# Designing a minibinder for a Cro/Cl family regulator

The target is a bacterial Cro/Cl family transcriptional regulator.

Target sequence: MNEIVRSRLGELLSQRAISKGLGITPQAVNQWFSKSVIPPRFVLQLCELTGWKVIPHEIRPDLYPSTDDGLPETLRGTSHAEQSEV

Starting binder: SLEKLKKLLKLPKLEALLALSDDHLKEQDELYKKKEAKMAAAAKSKDGKKEMAKVEKWYNKENDKIWAEYEDMFKAIIKANQ

Co-folded model of the target and the binder:
Amino acid sequence: MNEIVRSRLGELLSQRAISKGLGITPQAVNQWFSKSVIPPRFVLQLCELTGWKVIPHEIRPDLYPSTDDGLPETLRGTSHAEQSEV
Amino acid sequence: SLEKLKKLLKLPKLEALLALSDDHLKEQDELYKKKEAKMAAAAKSKDGKKEMAKVEKWYNKENDKIWAEYEDMFKAIIKANQ
Repeated sequence: MNEIVRSRLGELLSQRAISKGLGITPQAVNQWFSKSVIPPRFVLQLCELTGWKVIPHEIRPDLYPSTDDGLPETLRGTSHAEQSEV
Repeated sequence: SLEKLKKLLKLPKLEALLALSDDHLKEQDELYKKKEAKMAAAAKSKDGKKEMAKVEKWYNKENDKIWAEYEDMFKAIIKANQ
């Protein structure tokens, strides 16, 4: 994943929140951010944890080449994770 | 390794990615435990700061190697579809 996506992910979730939400050790999550790489197993779980504000295509476009890939049916056609804050 | 990748390519893609991810986590945990043991030993040495820096450099090198090997295997499995 690129630097912009990594930064957005870190703004949405603390590494502790990711660790607790996925059941992964904090040091393993830290490595994901250090390497800018999310293992394929965790991509969908992580996107769901962000409330789909970060989508699978943004994290691993090699595994999810379309913007709708990996999205739940209810979110297809709104594949961009851009949010307006109110 | 090539042996691990050959075995994984015989599995359905999703099953292979899950198994590889589990192995990756296991290797990361094992390497981290080795780092902690080496750090404890290094801290006992007369020049502990220098020895701890050597352990950190070794860990970073081994960790980078593990991540590169696993990412190469992930990409190979993702690309393989037959």

All structures and outcomes here are computed, not measured, so real binding may differ.

## Helix 2 and the target's Gln27 and Arg41

What does Y32M do to the starting design? Predicted binding is much weaker. The binder's Tyr32, on helix 2, rests against target Gln27, and with methionine the model cannot place the binder reliably. A flat ring may support that glutamine better than a flexible chain. The starting design remains the reference, the best design so far.

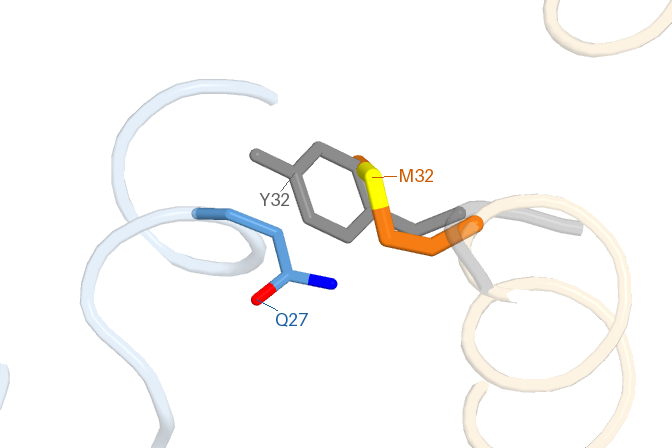
Y32M overlaid on the earlier pose, with the old side chain gray, the new one orange and target Gln27 blue. Only one of the repeated predictions is pictured each time, with dashes for its possible hydrogen bonds; the discussion ignores those that don't recur across predictions.

How does L18E/Q28Y fare? It comes out far ahead in the prediction and becomes the reference. Binder Glu18 lies against target Arg41, as leucine did, and adds a salt bridge. Binder Gln28 only grazed target Ala28 and Gln31, whereas the broader Tyr28 covers both and reaches Gln27. Either swap could supply the gain.

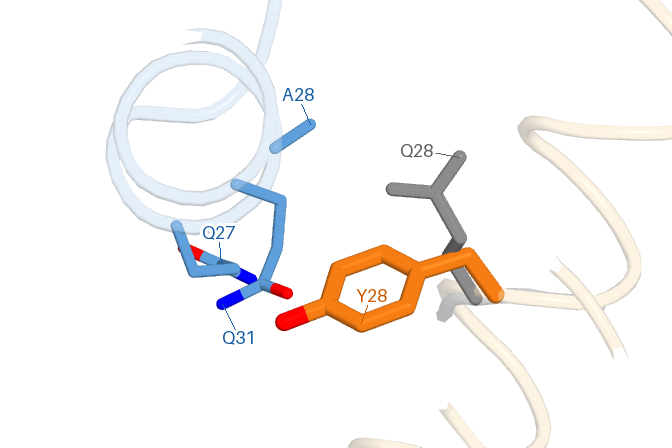
Q28Y beside target Gln27, Ala28 and Gln31.

## Helix 3 and the target's Pro40 and Arg60

What follows from Y59N/F74L? This pair is expected to reduce affinity sharply, and no dependable complex emerges. In the reference, binder Phe74 sits on target Pro40, while Tyr59 just brushes target Gln31. Aromatic rings pair well with proline, so losing Phe74 is a plausible cause, though the trial does not separate the swaps.

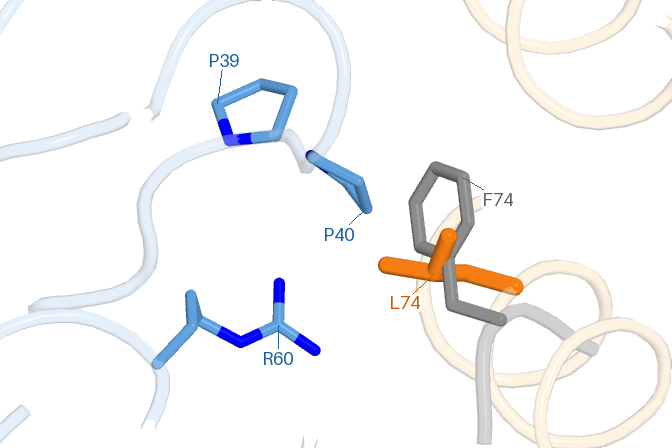
F74L near target Pro39, Pro40 and Arg60.

And E71I/F74R? The variant is far less likely to bind, by the model, which finds no convincing arrangement. Isoleucine cannot keep binder Glu71's salt bridge to target Arg60, although it removes a negative charge near target Asp62. Arginine at binder position 74 replaces the ring on target Pro40 and may also repel Arg60.

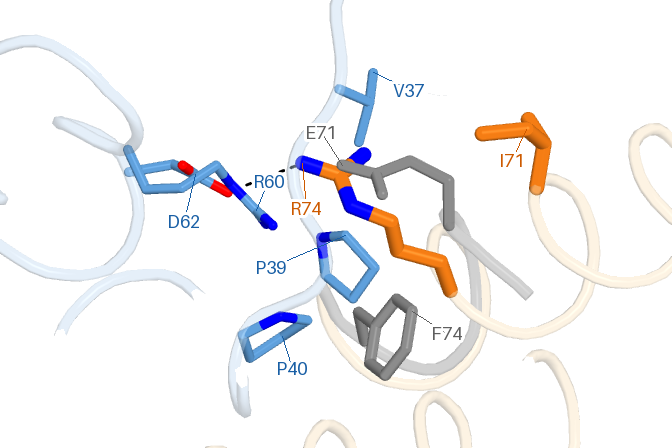
E71I/F74R among target Val37, Pro39, Pro40, Arg60 and Asp62.

## The target's Arg41 and positions beyond the interface

What happens with E18N alone? Predicted binding is stronger, and Asn18 joins the reference. It still lies against target Arg41 but gives up the salt bridge, so the contacts do not explain the gain. The bridge appears dispensable, perhaps because it does not repay the cost of stripping water from glutamate.

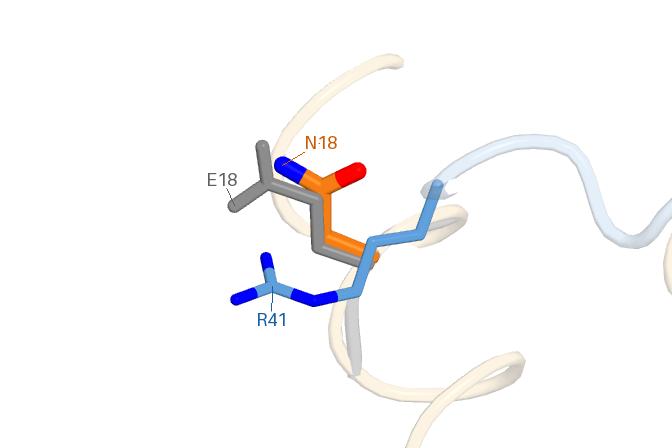
E18N next to target Arg41.

How does the same position take N18R? The design falls far behind in the prediction, with no settled binding mode. A small neutral amide against target Arg41 becomes a long, positive side chain, so repulsion or crowding is a reasonable inference.

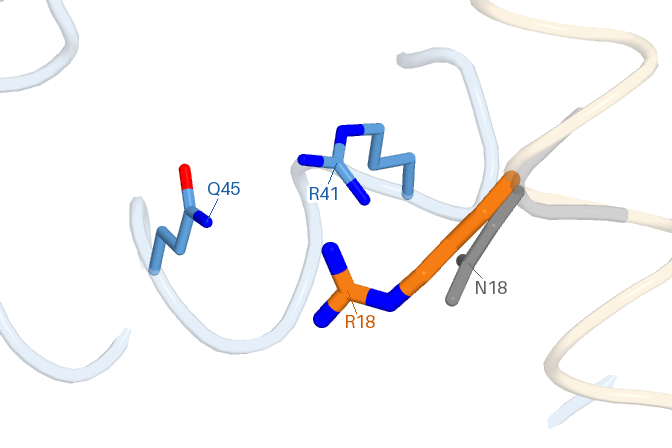
N18R superimposed on the earlier pose, with target Arg41 and Gln45.

What is the effect of M39Q/D47K? Predicted binding is about unchanged, and neither swap is kept. Binder position 39, on helix 2, and position 47, in a loop, make no consistent contact with the target before or after, which probably explains the tolerance.

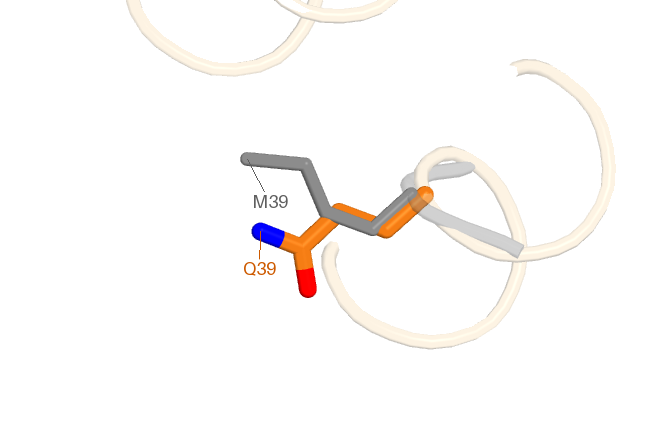
M39Q, with no target residue close enough to draw.

## Packing on the target's Phe42, Pro39 and Ala28

Where does L25V/F74V land? It comes out behind in the prediction. At binder position 25, valine keeps target Phe42 but loses Ile24, and at 74 it keeps target Pro40 but loses Pro39. Binder Tyr70 picks up contact with Pro39, apparently too little to make up for two shortened hydrophobic side chains.

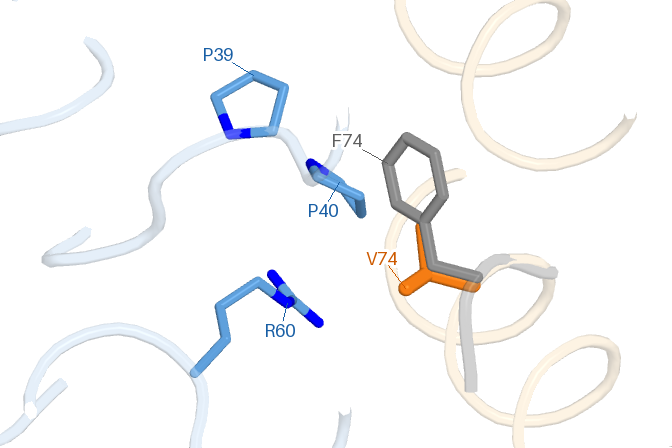
F74V with target Pro39, Pro40 and Arg60.

What about Y28Q/F74V? Predicted binding is much weaker. Binder Gln28 loses target Gln27 and only skims Ala28 and Gln31, while Val74 again cedes target Pro39 to binder Tyr70. Binder Lys13 gains contact with target Leu63, but target Arg41 loses its packing with binder Asn18 and its backbone hydrogen bond with binder Ser21. Since the previous trial shares F74V, the steeper drop suggests that Tyr28 matters.

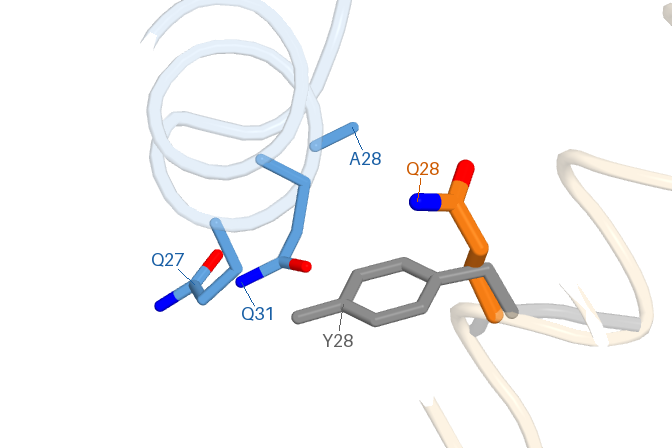
Y28Q facing target Gln27, Ala28 and Gln31.

## Polar contacts along both helices

How does N18L/S21K compare with the reference? By the model, it is much less likely to bind, and its placement is uncertain. Binder Asn18 and Ser21 both touch target Arg41, with the serine also hydrogen bonding to its backbone. Leucine removes a polar group, while lysine may be too long and too positive for the serine's place.

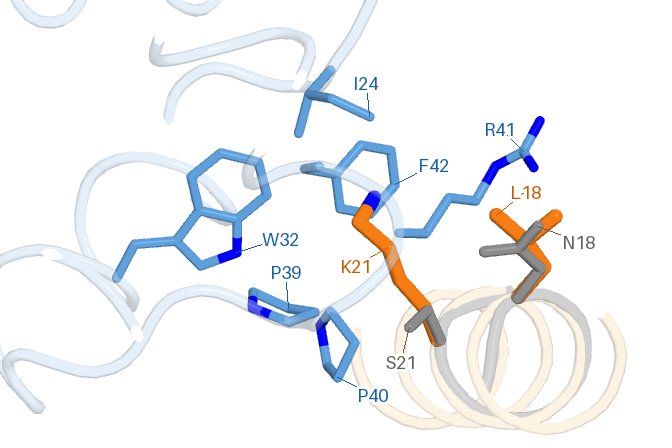
N18L/S21K overlaid on the earlier pose, near target Pro39, Pro40, Arg41 and Phe42.

What does D64Y/E71Y bring? A large loss of affinity is expected, with no reliable docking. On helix 3, binder Asp64 and Glu71 form salt bridges with target Lys35 and Arg60, respectively. Tyrosines are neutral and bulky, so lost charge pairing, crowding or both may be responsible.

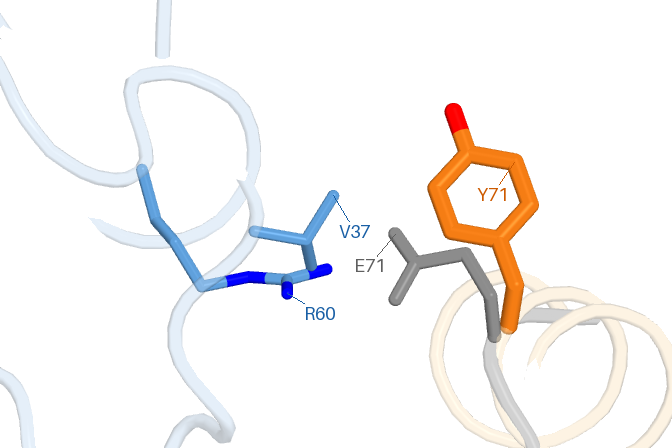
E71Y laid onto the earlier pose, beside target Val37 and Arg60.

What comes of S21A/D64N? The prediction puts it far behind and yields no trustworthy complex. Alanine lacks the hydroxyl that binder Ser21 offers to the backbone of target Arg41, and asparagine lacks the charge that binder Asp64 presents to target Lys35. Both swaps roughly preserve size, which points to polar chemistry mattering at one or both sites.

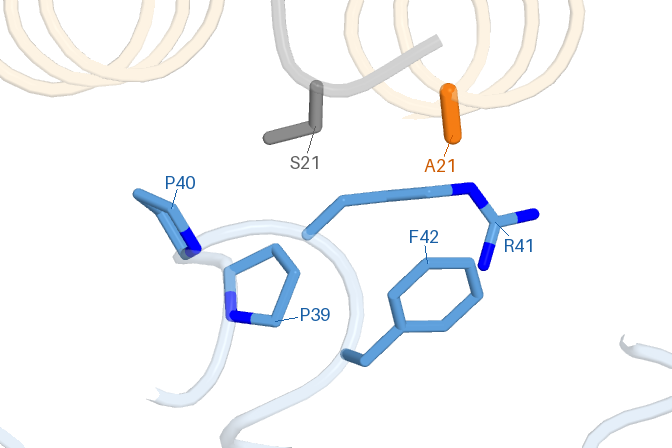
S21A near target Pro39, Pro40, Arg41 and Phe42.

How does N18D/Y59F turn out? It is expected to reduce affinity. Binder Asp18 touches target Arg41 as asparagine does, without gaining a salt bridge, and Phe59 loses tyrosine's faint contact with target Gln31. A preference for asparagine over an acid would echo E18N, but these small contact changes leave the cause open.

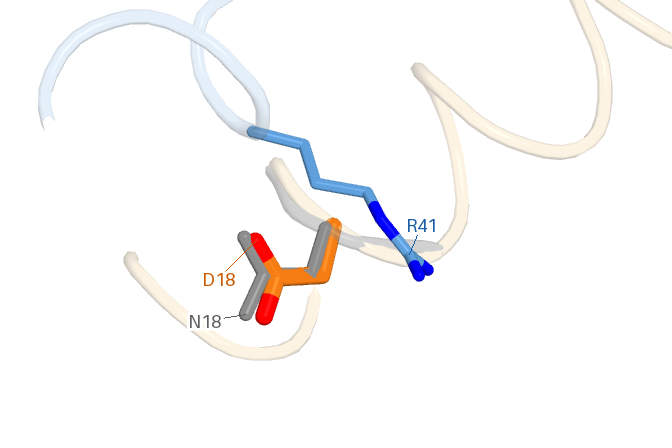
N18D alongside target Arg41.

## Around the target's Gln31 and Phe42

What does the model make of Y28S/E71Q? Predicted binding is far weaker, with no clear bound arrangement. Serine is probably too small to cover target Gln27, Ala28 and Gln31 as binder Tyr28 does. Glutamine keeps the shape of binder Glu71 but cannot form its salt bridge with target Arg60. Either loss could account for the drop.

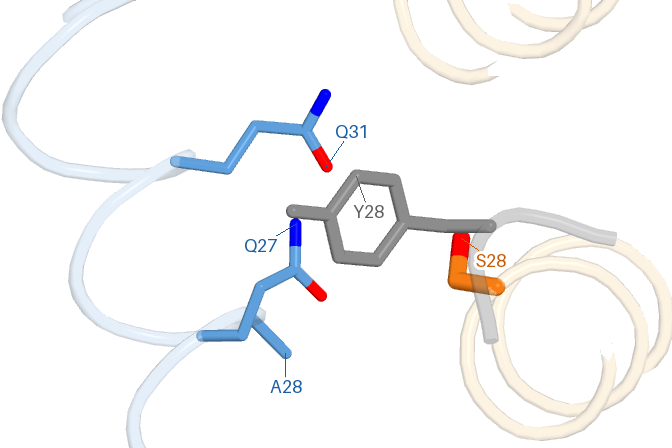
Y28S with target Gln27, Ala28 and Gln31.

And D22T/L25W? This variant trails far behind in the prediction and cannot be positioned with confidence. Threonine removes the charge that pairs binder Asp22 with target Arg41. Tryptophan may overfill the space where binder Leu25 meets target Ile24 and Phe42.

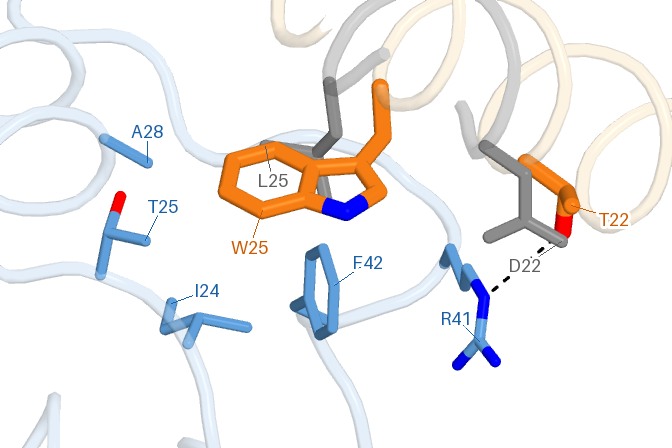
D22T/L25W among target Ile24, Thr25, Ala28, Arg41 and Phe42.

What results from D47K/N63V? The pair is expected to enhance affinity and enters the reference. On helix 3, binder Val63 packs against target Gln31, replacing asparagine's hydrogen bond. Binder Tyr28 gains a hydrogen bond to the backbone of target Gln27, while binder Trp67 loses contact with target Trp32. Binder Lys47 has no steady target partner, and the earlier trial containing it changed little, so valine is the likelier contributor, though it is never tested alone. Its nonpolar surface may suit the glutamine's carbon chain.

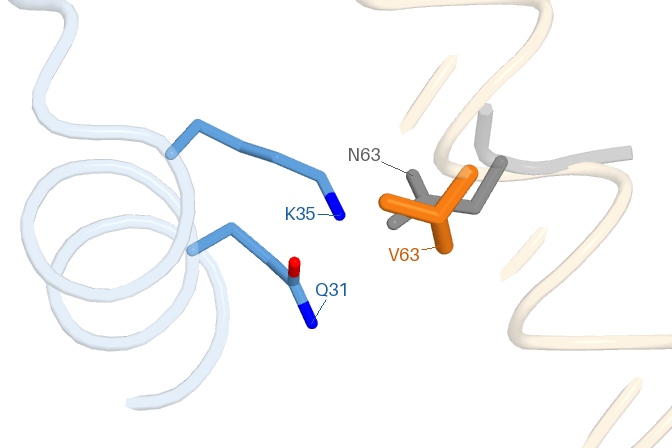
N63V beside target Gln31 and Lys35.

## The whole interface

The best design carries L18N/Q28Y/D47K/N63V. It comes out far ahead of the start in the prediction, with a confidently modelled interface.

Final binder: SLEKLKKLLKLPKLEALNALSDDHLKEYDELYKKKEAKMAAAAKSKKGKKEMAKVEKWYNKEVDKIWAEYEDMFKAIIKANQ

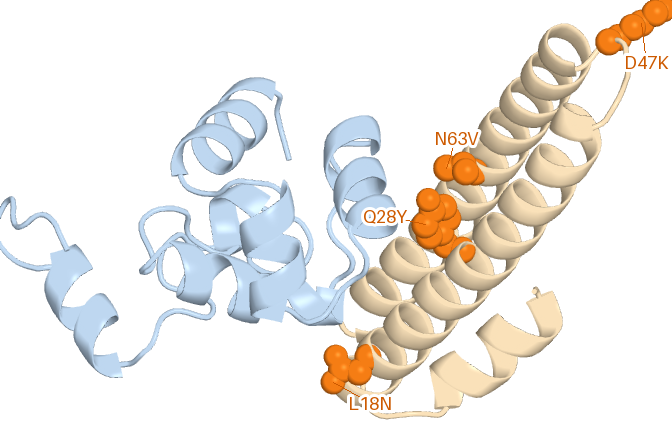
The final complex, with the target pale blue, the binder pale orange and side chains that differ from the start as orange spheres.

On binder helix 2, the predictions favor tyrosines at 28 and 32 against the target helix bearing Gln27, and a medium-sized hydrophobic residue, Leu25, against target Ile24 and Phe42. Around target Arg41, they favor compact polar binder residues: neutral Asn18, hydrogen-bonding Ser21 and acidic Asp22.

On helix 3, the favored design has valine at 63 against target Gln31, acids at 64 and 71 for target Lys35 and Arg60, and an aromatic ring at 74 over target Pro39 and Pro40. Binder Leu17, His24, Trp67 and Ile78 also pack against the target but are never varied.

Most of these preferences rest on paired swaps, so individual contributions remain uncertain. Taken together, the predictions argue against placing positive charges near the target's arginines, shrinking the packing residues, or removing the serine hydroxyl and the acids at 22, 64 and 71.